Biochemist: The site on this CinA family protein from Microbacterium mixes small helix residues, a strand's backbone, hydrophobic side chains and scattered charges. How does one minibinder suit such varied chemistry?

The target is: MDVTEKIGELATAAGIRVAAAESLTGGQVCTALGATPGASDWFAGGVVAYTIETKNLVLGVPEDIDPCSAECARTMAAGVRDALEVDAAVATTGVGGPDPQDGHAPGTVFIGWARGPHAGAREFSFEGDDPEQIVEATTHAALEMLAEVLDGASGVDDR

The 90-residue starting binder is: GYDIKLLEETVIEKEDFTTILQYYELDGNKNARIVIIVKPEEKEERKKVFKELADKGKALAEDIIDNSPEPYVVTLILLNNKEASKIKLN

Here is the predicted structure of the unmutated complex.
Amino acid sequence: MDVTEKIGELATAAGIRVAAAESLTGGQVCTALGATPGASDWFAGGVVAYTIETKNLVLGVPEDIDPCSAECARTMAAGVRDALEVDAAVATTGVGGPDPQDGHAPGTVFIGWARGPHAGAREFSFEGDDPEQIVEATTHAALEMLAEVLDGASGVDDR
Amino acid sequence: GYDIKLLEETVIEKEDFTTILQYYELDGNKNARIVIIVKPEEKEERKKVFKELADKGKALAEDIIDNSPEPYVVTLILLNNKEASKIKLN
């Protein structure tokens, strides 16, 4: 089963709506979800926030935070959950490359999640420095995380 | 990957912001994108405009979802002028 189809089935069965907040992936998570038949029933959309200022003003991320961090990813997910008034959310932030950023290697990414009143994040280290490949891997990891959050699977019980 | 077909684009230009509303098909699924570009350069003025436009953008998204003759998935994107050059029709 395709992960986006699984997300749709889980969200529909639970009667909940989801959203995404994106930095390095630039809308690709929202695109994958929006391409799923029936998504309007459970996918509320998302927010793309490239700069720390936009993350702060829209999603509530502190201005002095490292945007390549678990705290940033978690706050982005909780922020979009609240802004779009949904039940679950996923967020992406990190270094897409090809160059390192602020001491972080290309492929250092964090995927945030929110479900109900809870939120957390997970770190990933993708190999290489090709932005397209890092963004694609990040997008897939974010979709898998959202499916896990909706399914209540292990790895997302950060309560 | 995706088959993307732009259906309609509307641009609304105001003193403090520009709104670009795009309707498109994404693998045959109806999607809309609300891109809001916030113009003020001074930090405190920009912050006020961002907050107001987040609320209005959300209301517009809900109106599109609830009141369109077809079901749309709506993405809201808020940017400042520096970020605006990064947004393209695919």

Structural biologist: Every structure and effect here comes from a computed assessment of the interface, and none is measured. In the starting model, binder Y2, L26, N29 and N31 meet the target helix carrying T31, G34 and A35. The binder's fourth strand pairs with the backbone at target G46, and its first helix runs past target E53, L57 and L84.

Biochemist: Would I65->P likely compromise the binder's hold on the target?

Structural biologist: Yes, the predicted hold is far weaker, so the start remains the best design so far. Binder I65, in the first helix, only grazes target R17, yet with proline the model cannot place the binder reliably. Proline lacks a backbone amide hydrogen and may disrupt the helix.

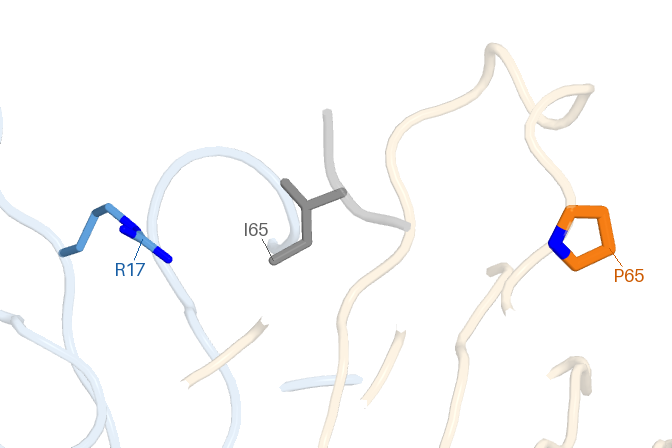
Binder I65->P overlaid on the earlier pose, with the old side chain gray, the new one orange and target R17 blue. Each close-up shows one of several predicted models, with close polar atoms joined by dashes; some don't hold up in repeat predictions, and the text doesn't count them.

Biochemist: Weaker or stronger: the binder with K47->I?

Structural biologist: Far weaker, by prediction, so lysine stays. Binder K47, in the first helix, rests against target L57, while the isoleucine candidate has no dependable placement. A long, flexible, charged side chain may suit this spot better than a branched hydrocarbon.

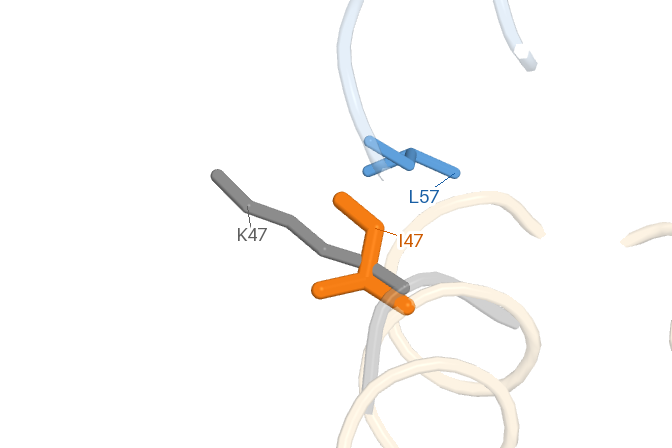
Binder K47->I overlaid on the earlier pose, with target L57.

Biochemist: Does D27->A leave binding unchanged?

Structural biologist: No, predicted binding drops sharply, and the swap is discarded. Binder D27 sits in a loop and only brushes target A35; with alanine, the binding arrangement is uncertain. So slight a contact does not explain the loss, though aspartate might help shape the loop.

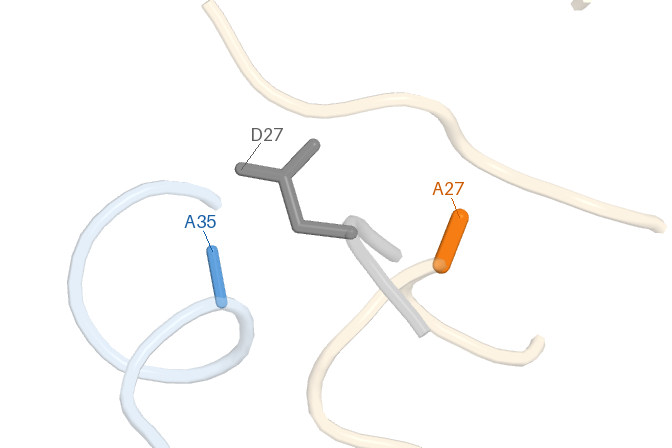
Binder D27->A overlaid on the earlier pose, with target A35.

Biochemist: Would L79->A likely loosen the binder's hold?

Structural biologist: Unlikely; the modelled hold tightens, making this the best design so far. In the binder's fourth strand, L79 skims target V48 and Y50, whereas alanine skims only Y50. The binder also shifts. Its K47 takes over from K43 in a salt bridge with target E63, its F50 moves from target V58 to E53, and its K51 meets target L57, while its E83 loses a hydrogen bond to target T54. The smaller side chain may let the binder settle differently.

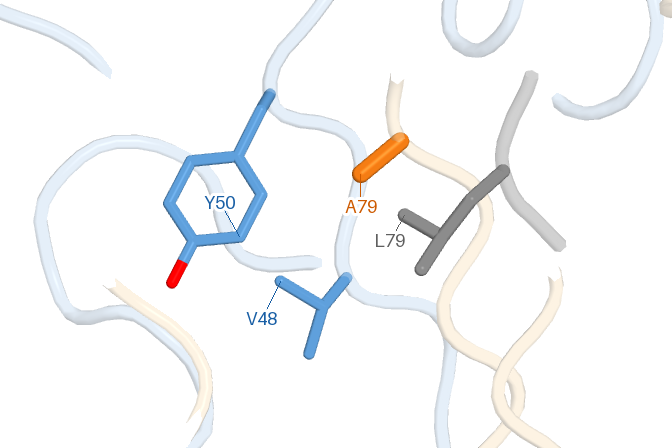
Binder L79->A with target V48 and Y50.

Biochemist: Is the binder weaker or stronger with N29->S added?

Structural biologist: Much weaker in the prediction, so asparagine stays. Binder N29, in the third strand, hydrogen-bonds to the backbone of target A35. In this candidate, serine makes only glancing contact with target G34 through P37. Losing that bond with no replacement is a plausible cause.

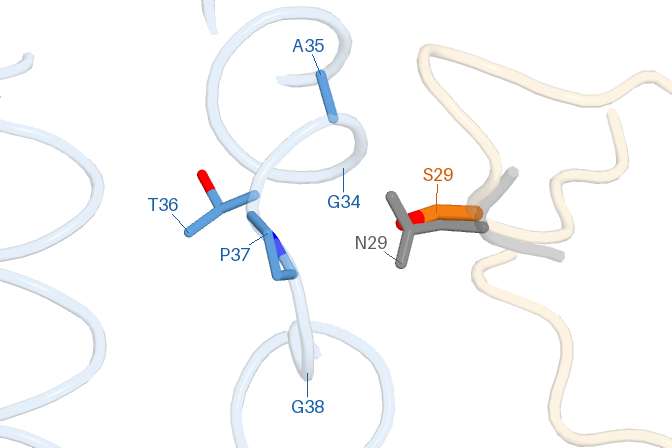
Binder N29->S with target G34 through G38.

Biochemist: Does L26->Y leave binding as it is?

Structural biologist: No, computed binding falls steeply, and leucine is kept. Binder L26, in the second strand, nestles against target T31, G34 and A35. Tyrosine yields no trustworthy arrangement, so I can only infer that its ring fits poorly against this helix.

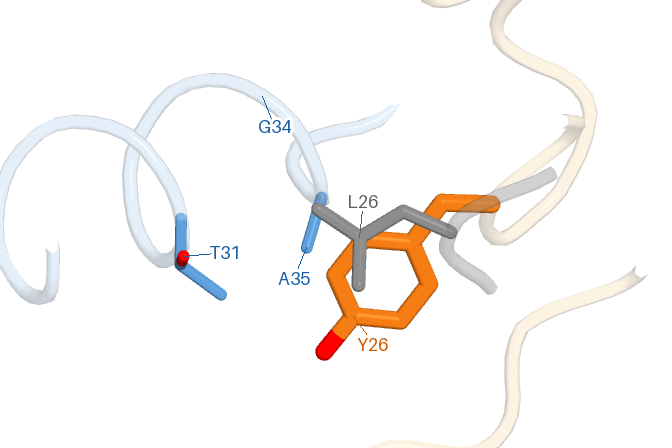
Binder L26->Y with target T31, G34 and A35.

Biochemist: Would F50->L be likely to compromise the hold?

Structural biologist: Unlikely; the hold is predicted to tighten, and this becomes the best design so far. Binder F50, in the first helix, leans on target E53, while leucine reaches E53, T54 and L57. It may fit among them better than a flat ring. Binder N31 and K47 also gain packing against target G34 and E53, respectively, although backbone hydrogen bonds from binder V74 to target A44 and binder L78 to target T54 are lost.

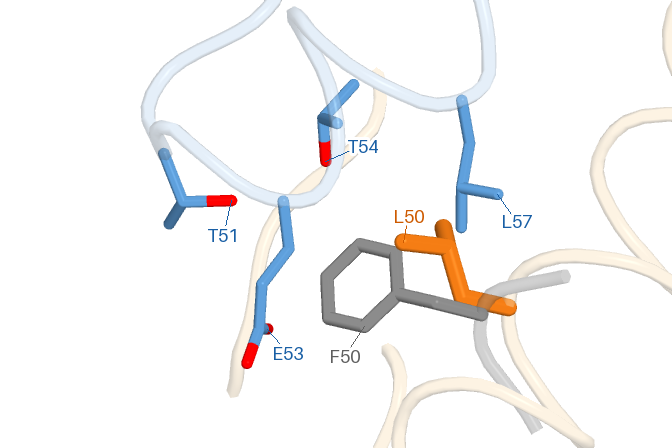
Binder F50->L with target T51, E53, T54 and L57.

Biochemist: Weaker or stronger: the candidate with E83->D?

Structural biologist: Neither; predicted binding is about the same, so glutamate stays. At this position in the binder's second helix, both side chains lie against target Y50, suggesting that the contact tolerates a shorter reach.

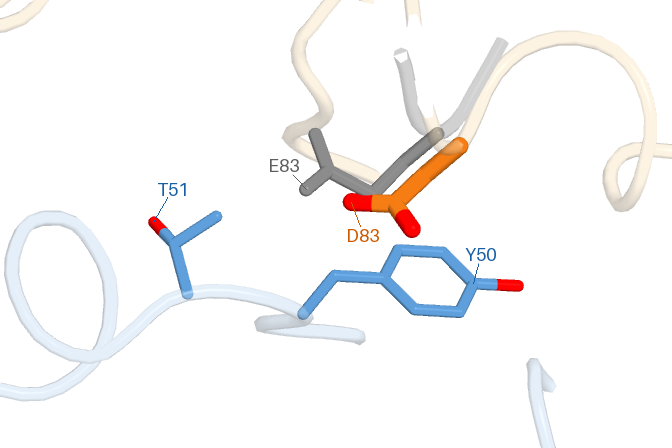
Binder E83->D with target Y50 and T51.

Biochemist: Does N80->L leave binding unchanged?

Structural biologist: No, modelled binding goes down, and the swap is dropped. Binder N80, in a loop, lightly touches target T51 and E53, while leucine packs against T51. Binder I65 and V74 gain contacts with target A44, but binder K47 loses its packing against target E53. These mixed changes give no clear cause, though the polar surroundings may favor asparagine.

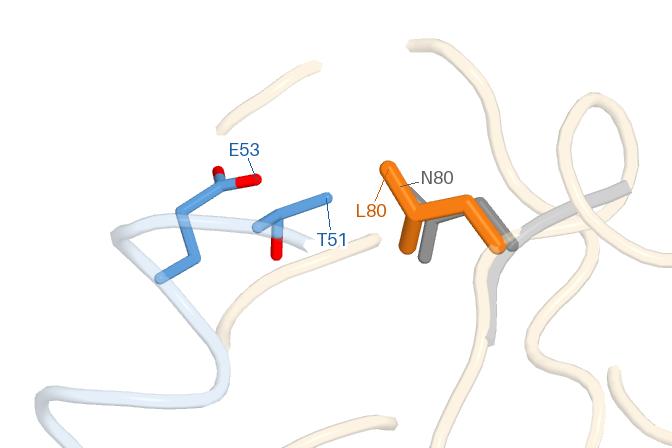
Binder N80->L with target T51 and E53.

Biochemist: Would E83->K likely weaken the hold?

Structural biologist: Unlikely; the expected hold stays about the same, and the best design so far keeps E83. Lysine rests against target Y50 as glutamate does, although binder P71 loses contact with target S40. Charge seems to matter little here.

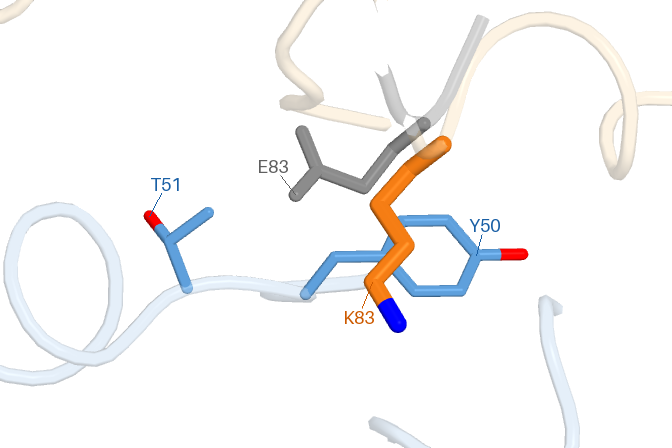
Binder E83->K with target Y50 and T51.

Biochemist: With E62->K, is the binder weaker or stronger?

Structural biologist: Stronger, by prediction, so K62 joins A79 and L50 in the best design so far. Binder E62, in the first helix, has no consistent target contact. Lysine lies against target L84 and E85 and forms a salt bridge with E85, which probably outweighs the nearby positive charge of target R17. Binder A54 and I65 gain packing against target L57 and A44, respectively, and binder K58 hydrogen-bonds to the backbone of target V58. Binder L78 loses its packing against target T54.

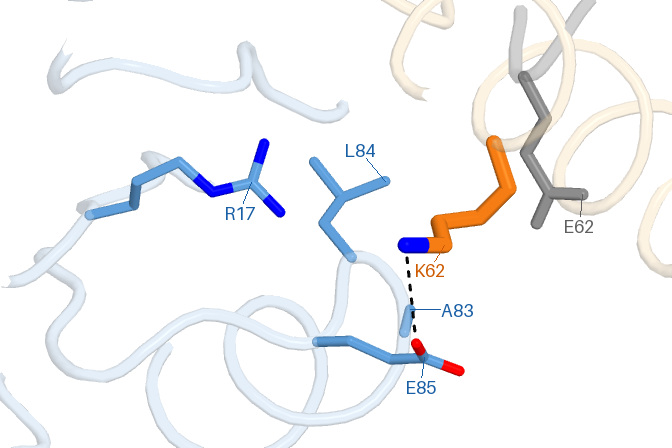
Binder E62->K with target R17, A83, L84 and E85.

Biochemist: Is binding unchanged by L26->F?

Structural biologist: No, predicted binding is far lower, so leucine stays. Phenylalanine keeps leucine's contacts with target T31 and A35 but loses G34. Binder N31 also loses its hydrogen bond and packing there, while binder N29 switches from the backbone of target A35 to that of G34 and T36. The ring may displace these neighbors.

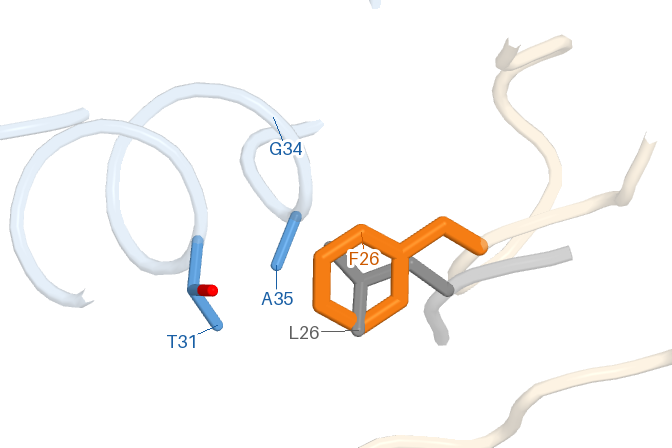
Binder L26->F with target T31, G34 and A35.

Biochemist: Would N29->S likely compromise the hold now that the binder carries L50 and K62?

Structural biologist: Unlikely; this time the computed hold is about the same, and N29 is retained. Serine gives up the hydrogen bond to target A35 but packs against it and bonds to the backbone of target T36. Binder L78 also regains contact with target T54. The replacement bond may be why a swap that was costly earlier is tolerated here.

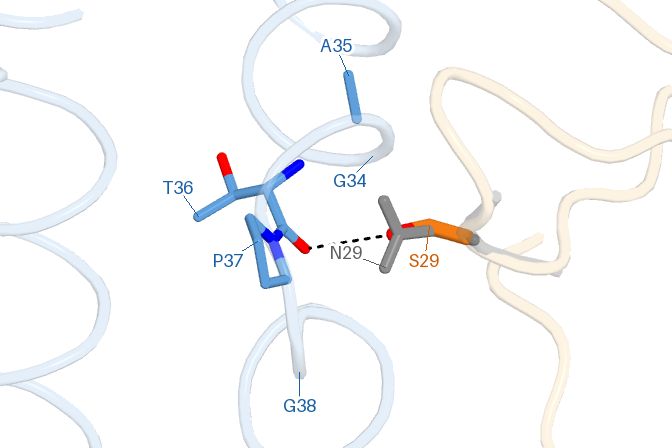
Binder N29->S with target G34, A35, T36, P37 and G38.

Biochemist: Weaker or stronger: the binder with V73->Y?

Structural biologist: Far weaker in the model, so valine stays. Binder V73, in the fourth strand, fits against target A39, S40 and F43; tyrosine instead meets G34, F43, A44 and G45. Binder N31 loses its hydrogen bond and packing at target G34, and binder N29 trades its bond to target A35 for bonds to G34 and T36. The larger side chain probably crowds this region.

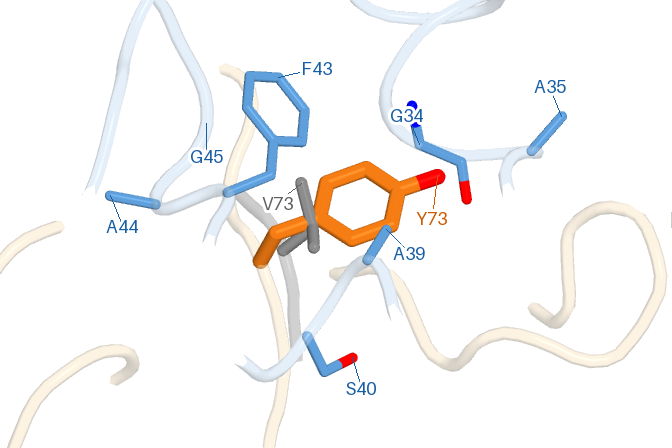
Binder V73->Y with target G34, A39, S40, F43, A44 and G45.

Biochemist: Does L26->E leave binding unchanged?

Structural biologist: No, binding is predicted to fall greatly, and the swap is not kept. Where leucine packs against target T31, G34 and A35, glutamate only grazes T31 and G34. Binder Y2 loses its packing against target T31, and binder N31 its bond to target G34. Binder N29 leaves the backbone of target A35 for that of G34, T36 and A39. Those new hydrogen bonds apparently cannot make up for the lost fit.

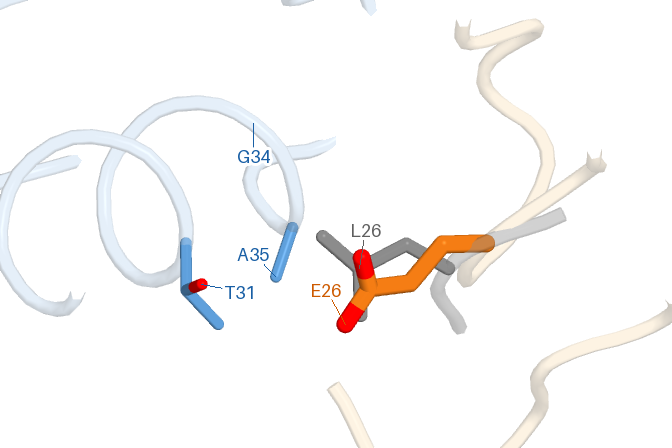
Binder L26->E with target T31, G34 and A35.

Biochemist: Which candidate ranks best overall?

Structural biologist: The one carrying L79->A, F50->L and E62->K, which has a confidently modelled interface and is predicted to bind far better than the start.

Its sequence is: GYDIKLLEETVIEKEDFTTILQYYELDGNKNARIVIIVKPEEKEERKKVLKELADKGKALAKDIIDNSPEPYVVTLILANNKEASKIKLN

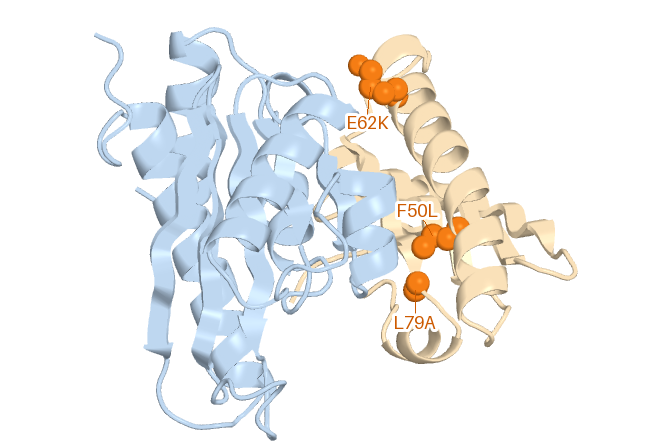
The final complex, with the target pale blue, the binder pale orange and side chains that differ from the start as orange spheres.

Biochemist: What does this target want from a binder?

Structural biologist: The predictions favor modest-sized hydrophobic side chains: binder L26 against target T31, G34 and A35, binder V73 against target A39, S40 and F43, and binder L50 against target E53, T54 and L57. They also favor a small residue at binder position 79, and lysines at 47 and 62 facing target E63 and E85. In the best model, binder V74, L76 and L78 pair with the target's backbone from A44 to V48, while binder N29 and N31 hydrogen-bond to it at A35 and G34.

On the binder, the predictions disfavor aromatic rings or glutamate at 26, tyrosine at 73, proline at 65, isoleucine at 47, alanine at 27 and leucine at 80. Position 83 accepts either charge, while serine at 29 is tolerated only in the candidate where it finds another backbone hydrogen bond.